# Designing a minibinder against monooxygenase component MmoB/DmpM

The target is the monooxygenase component MmoB/DmpM from Bacillales.

Target sequence: MANERVKLVGPVVRDPELAEALVAAIEADNPGVEVFVDDRGGYIRIHTPQRCRITRKSLQEALGRPITLSRIEPELVSFAGRIRYIGDDEVLFYLERED

Starting binder: QSALAERFSPFARRFVRALEQAPPGRLVQVGETGFNPSLLRENTRGASADDLFVDRDGDLYFALARSPRGEPIPLAPFWEERDARDLRAYLAAQ

Structure prediction before any mutation:
């Protein structure tokens, strides 16, 4: 029996610089997790199975400048999953029914 | 008014309400997906039933905008079949 489709979560952005920084941050903040990047004409989906964590520290390092996660929010076009902020230090994309 | 809205799933009703009423610049959560309503309204030029797609991998998505080459740009594929069907029916009735 073939596996069901794996549910992917994470952001969708238009800015290529931000997309590159997000990939780097997600790789750093989700060790051992496969990161799927899908660019279909300037909108870049960056997602991982079930859970995608992004920290301000990792994103800031990838961008090379200080940032706040609340200032990144307007750059997000959409996202898969549910979103949760933990202060201004972390954003998590996740599925409600985690085991 | 509200009787018509009750014909749709809770997901479809919240999605449409979010498109109509969400504050500018904020992400809005609807079920297992979220979006920036300002970017959707600006880039979609009016949503329709034709903006919902099933791709070759079986993923259902809502196009946010079109690329410079005219290709639809997908949303997340987490919509349940019922939610997608209800949203499509709602958009077709507008």

All structures here, and the effect of every swap, are computed predictions rather than measurements.

## Along the target's strand at F79

Round 1 makes two swaps in the binder, Q29Y and L39Q. Q29 lies against target F79 and R82 and hydrogen-bonds to the target backbone at G81 and I83, while L39 reaches from a helix to target V77. The pair is predicted to impair binding, so the starting design remains the baseline. The variant has no reliable placement, but tyrosine may be unable to reproduce the amide's hydrogen bonds, and glutamine is a poor partner for valine.

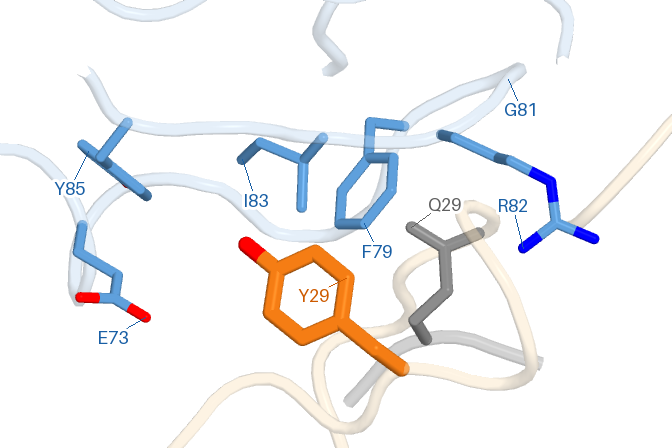
Q29Y overlaid on the baseline pose near target F79, G81, R82 and I83, with the old side chain gray, the new one orange and target residues blue. Only one of the repeated predictions is pictured each time, with dashes for its possible hydrogen bonds; the text goes by what most predictions agree on, which may be fewer bonds.

Round 2 combines Q29Y with V28E, at a strand neighbor that only grazes target F79. This is computed to be unfavorable, and the docking is uncertain. Suspicion falls on the shared tyrosine, although it is never tested alone.

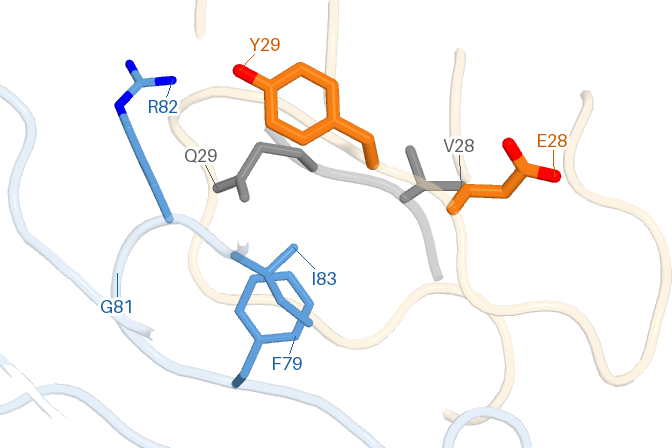
Q29Y and V28E overlaid on the baseline pose beside target F79, G81, R82 and I83.

Round 3 tries G34A and S67L. G34 pairs backbone to backbone with target F79, whereas S67 has no consistent target contact. Predicted binding suffers, and no clear complex emerges. Strand pairing here may leave little room for even a methyl group, though S67L could also disturb the binder's fold.

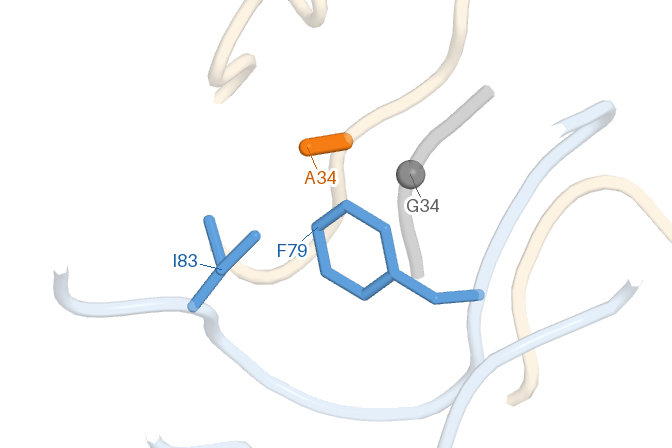
G34A beside target F79 and I83.

In round 4 the swaps are Q29T and E32L. Next to Q29's hydrogen bonds, the loop residue E32 pairs with the backbone of target G81 and forms a salt bridge with target R82. The combination is computed to be unfavorable, with its contacts unresolved. Threonine is probably too short to reach glutamine's partners, and leucine cannot answer the arginine's charge.

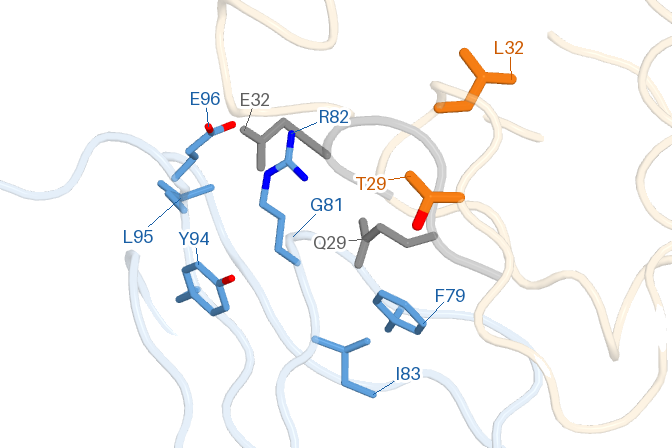
Q29T and E32L overlaid on the baseline pose near target F79, G81, R82, I83 and E96.

## The rim and its neighboring contacts

Round 5 brings R26M, in a loop with no steady hold on the target, and I73K, at a strand position that brushes target Y43. Together they are predicted to impair binding. The variant cannot be placed with confidence, and such sparse original contacts do not explain why.

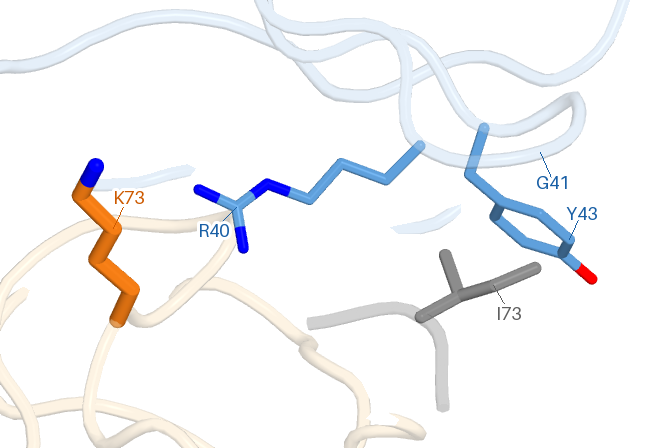
I73K overlaid on the baseline pose near target R40, G41 and Y43.

Round 6 introduces G34Y, at the backbone pairing with target F79, and N43Y, at a binder helix position without a regular target partner. The computed effect is unfavorable, and the binding mode is unclear. As with alanine, crowding at position 34 is plausible, but a second swap again clouds the inference.

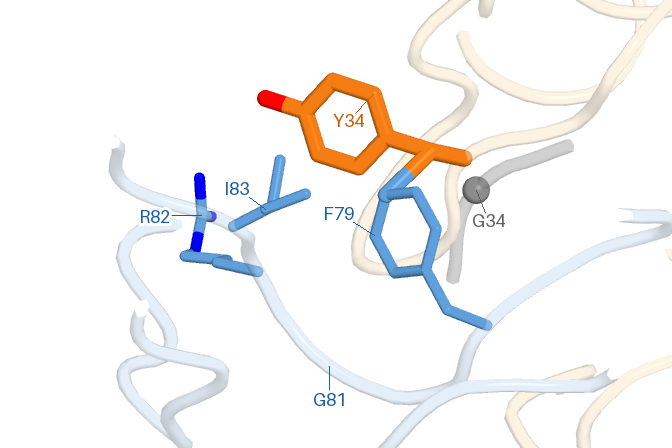
G34Y with target F79, G81, R82 and I83.

Round 7 pairs D59G with I73F. The loop residue D59 forms a salt bridge with target R5, and I73 skims target Y43. These swaps are predicted to impair binding and yield no dependable pose. Glycine removes the charge and may loosen the loop, while the phenylalanine's part is unknown.

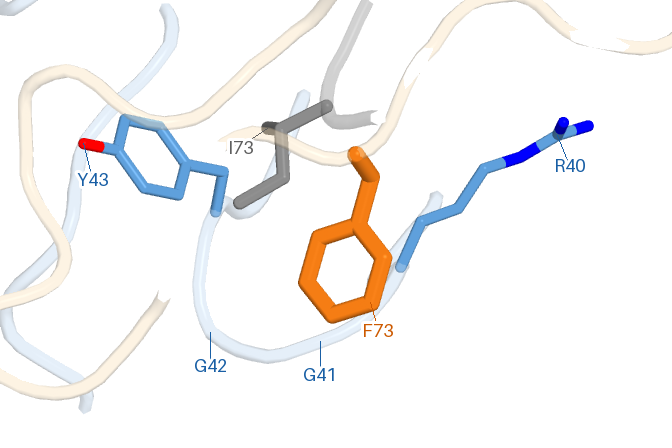
I73F overlaid on the baseline pose beside target R40, G41, G42 and Y43.

Round 8 tests L27E and D59F. L27 nestles against target E73, L76 and F79, and D59 supplies the bridge to target R5. The result is computed to be unfavorable. There is no trustworthy complex to inspect, but a carboxylate should sit badly between hydrophobic side chains and another glutamate, and phenylalanine cannot keep a salt bridge.

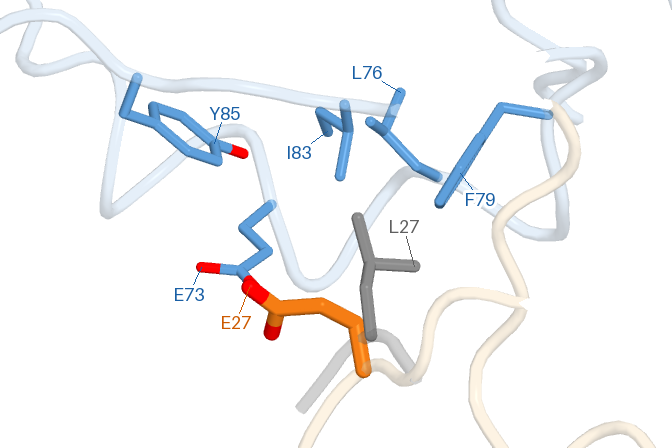
L27E overlaid on the baseline pose among target E73, L76 and F79.

Round 9 makes the loop swaps R26E and G31A. R26 has no lasting target contact, and G31 only just meets target G81 and R82. The changes are predicted to impair binding, leaving the orientation in doubt. Contacts offer little explanation, though charge reversal or the loss of a flexible glycine could alter the loops.

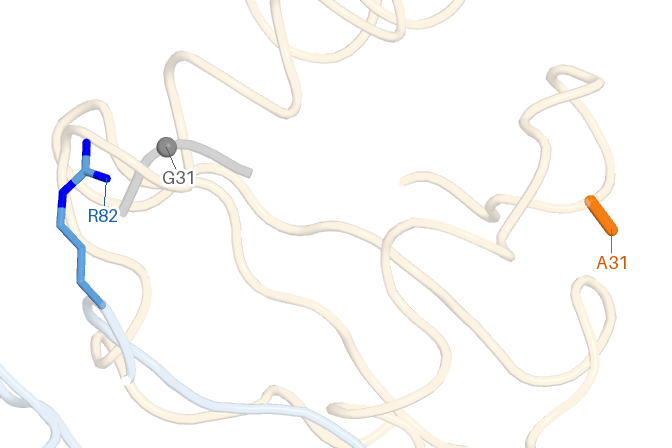
G31A overlaid on the baseline pose near target R82.

Round 10 revisits the unengaged R26 and the light touch of I73 on target Y43, with R26K and I73R. Predicted binding is essentially unchanged, and neither swap is kept. The binder shifts, laying R73 against target R40 despite their like charges. Binder G58 gains a backbone hydrogen bond to target S78, while D59 and L60 meet target R45 and Y43, respectively. These gains may offset the repulsion.

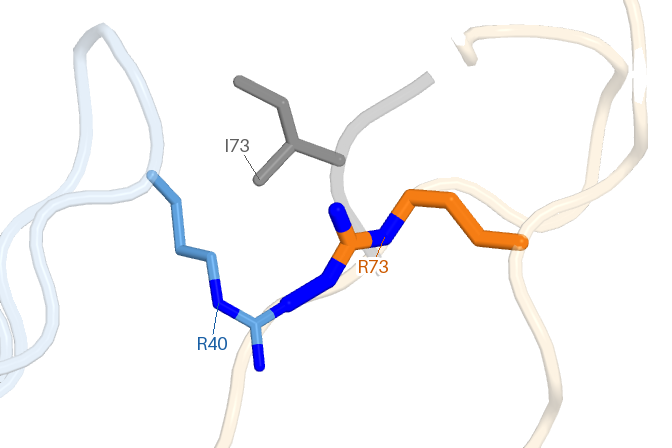
I73R beside target R40, with the old binder overlaid on the new pose.

## Around target E73, S78 and R82

Round 11 combines L27M with P77N. L27 occupies the patch formed by target E73, L76 and F79, while the strand residue P77 scarcely reaches target R5 and R45. The pair is predicted to improve binding greatly and becomes the baseline.

In a shifted pose, M27 keeps leucine's partners, adds target S78 and hydrogen-bonds through its backbone to target E73. N77 hydrogen-bonds to target S78 and the backbone of target F79. Binder T33 gains backbone pairing with target G81 as Q29 loses its bond there, and binder D57 settles against target R40. Flexible methionine may fit the patch better, and asparagine offers hydrogen-bond donors that proline lacks, but the credit cannot be divided.

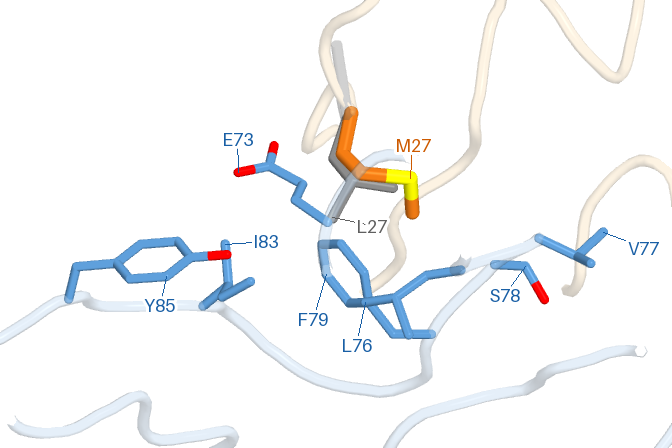
L27M among target E73, L76, S78 and F79.

Round 12 adds E32W and P74Y. In the new baseline, E32 bridges to target K7 and R82, touches target L95 and bonds to the target backbone at G81 and E96. P74 rests on target Y43 and V77. The swaps are computed to be strongly unfavorable, and no convincing pose remains. Likely costs are the lost acid between two basic residues and large rings forced into close-fitting sites.

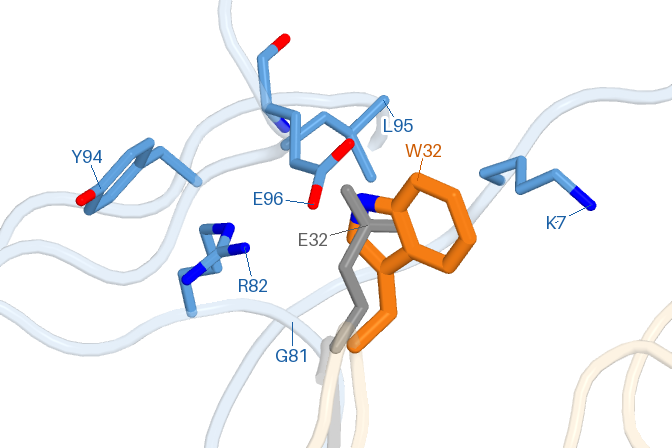
E32W with target K7, G81, R82, L95 and E96.

## The binder's sheet and its flanks

Round 13 makes D57S and I73L. D57 lies near target D38, forms a salt bridge with target R40 and bonds through its backbone to target R45. I73 now leans on target R14. A large impairment of binding is predicted. The pose moves, leaving S57 just grazing target R5 and L73 without a steady partner. Binder W79 finds target V9 and L95, but the bonds from M27 to target E73, E32 to target K7 and T33 to target G81 disappear. The replaced side chains may help set the whole binder's orientation.

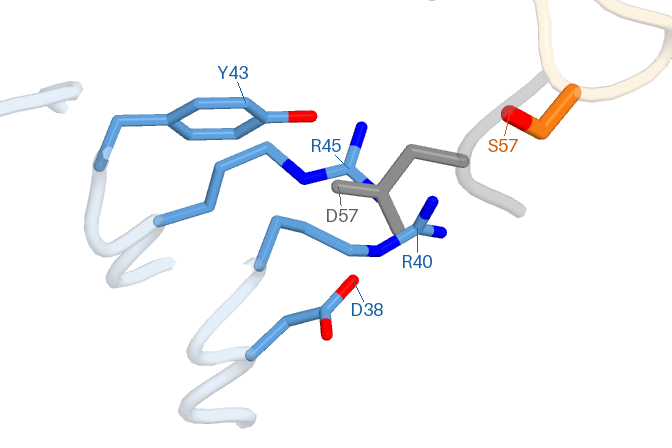
D57S with target D38, R40, Y43 and R45.

Round 14 changes one strand with P72K and L75F. P72 sits against target G42 and Y43, and L75 lightly touches target V77. This is computed to be highly unfavorable. F75 makes fuller contact with target V77, but K72 disengages, and the same bonds to target E73, K7 and G81 are lost. Proline's compact ring may suit the target loop, or the larger phenylalanine may strain the fit.

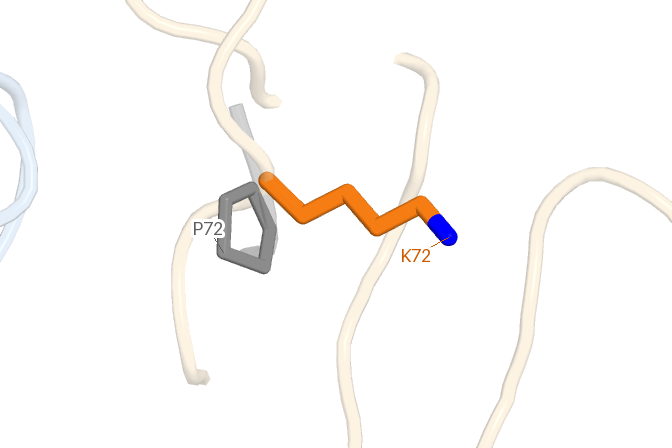
P72K with the old binder overlaid on the new pose and no target residue close enough to draw.

Round 15 introduces L39M and R56M. L39 covers target V77, while R56 bonds through its backbone to target R40 and lies near the like charge of target R5. The two are predicted to impair binding severely, and the placement becomes unreliable. Any relief of repulsion is apparently outweighed, perhaps because leucine's branched shape matters or the arginine supports the binder's sheet.

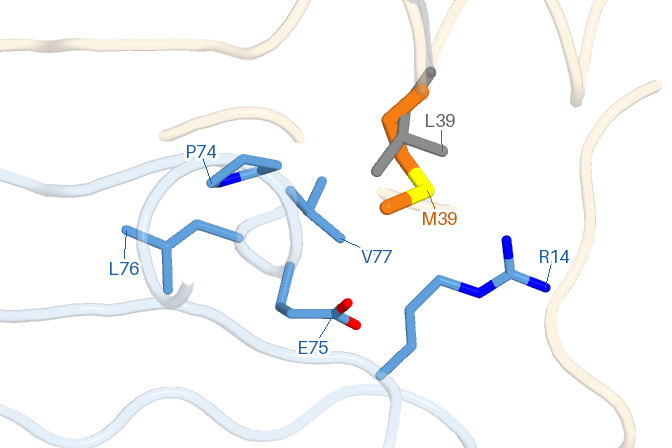
L39M near target R14, P74, L76 and V77.

Round 16 tries D59E and F62M. D59 now forms a salt bridge with target R45 and a hydrogen bond to the backbone of target L8, and F62 presses on target V12 and Y43. The computed outcome is very unfavorable, with no well-defined complex. Both swaps preserve general chemistry, which points to geometry: glutamate may overshoot, and methionine lacks a flat aromatic face.

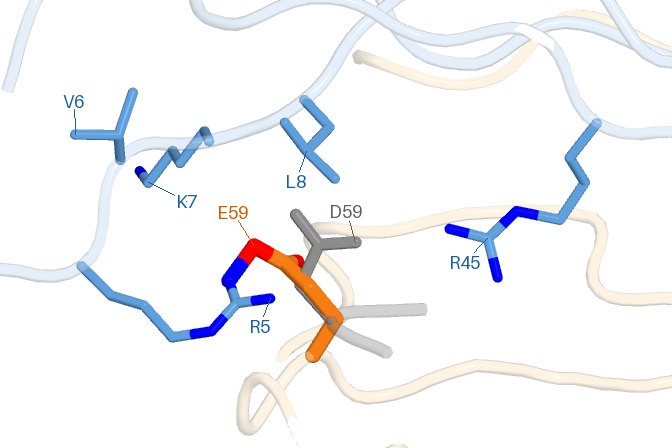
D59E near target R5, K7, L8 and R45.

Round 17 repeats D57S, at the salt bridge to target R40, alongside W79F, where the tryptophan lies on target K7 and A80. This is predicted to impair binding sharply. In the altered pose S57 has no stable contact, F79 touches target K7 and L95, and the bonds from M27 to target E73 and E32 to target K7 are lost. The resemblance to round 13 implicates D57S without isolating it.

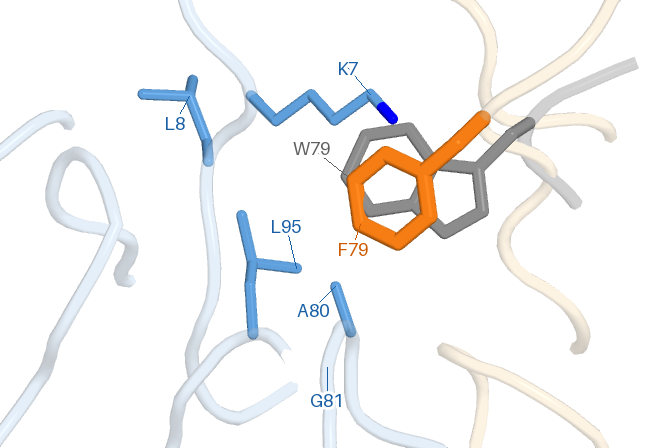
W79F with target K7, L8, A80 and L95.

Round 18 makes the strand swaps T33V and D55E. T33 hydrogen-bonds to the backbone of target F79 and pairs with target G81, while D55 forms a salt bridge with target R40. The pair is computed to be favorable and is carried forward. V33 gives up the bond to target F79 but keeps the backbone pairing, E55 retains the salt bridge, and binder P74 gains contact with target R14. Valine's preference for strands or glutamate's longer reach may help, though the contacts do not settle it.

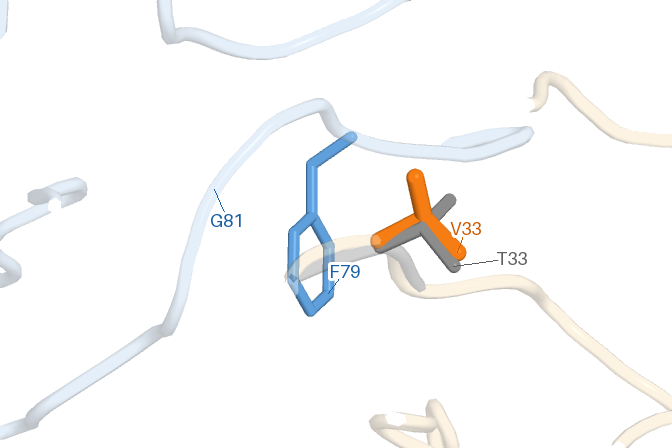
T33V beside target F79 and G81.

## The whole interface

The best design comes from round 18 and carries L27M, T33V, D55E and P77N. It is predicted to bind far better than the start, with a confidently modelled interface.

Final binder: QSALAERFSPFARRFVRALEQAPPGRMVQVGEVGFNPSLLRENTRGASADDLFVERDGDLYFALARSPRGEPIPLANFWEERDARDLRAYLAAQ

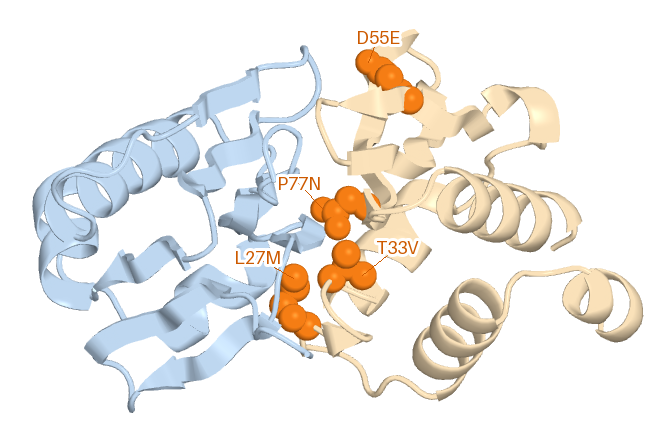
The final complex, with the target pale blue, the binder pale orange and side chains that differ from the start as orange spheres.

The predictions favor a binder that pairs its backbone with target V77, F79 and G81, here through N36, G34, V33 and E32. Around that pairing they favor methionine at 27 against target L76 and F79, leucine at 39 on target V77, and amides at 29 and 77 that reach the target's backbone.

They also favor acids facing the target's arginines: binder E32 at R82, E55 and D57 at R40, D59 at R45, and E71 at R14. Nonpolar side chains complete the surface, with binder F62, L64 and P74 on target Y43, P72 on target G42, I73 on target R14, and W79 on target K7 and A80.

Because every swap comes with a partner, the cautions for individual positions are tentative. The predictions argue against adding a side chain at binder position 34, putting an acid at 27, placing bulky aromatics at 29, 32 or 74, or removing the acids at 32, 57 and 59. Even conservative swaps at 39, 59 and 62 appear in strongly unfavorable pairs, so length and shape probably matter there along with charge and hydrophobicity.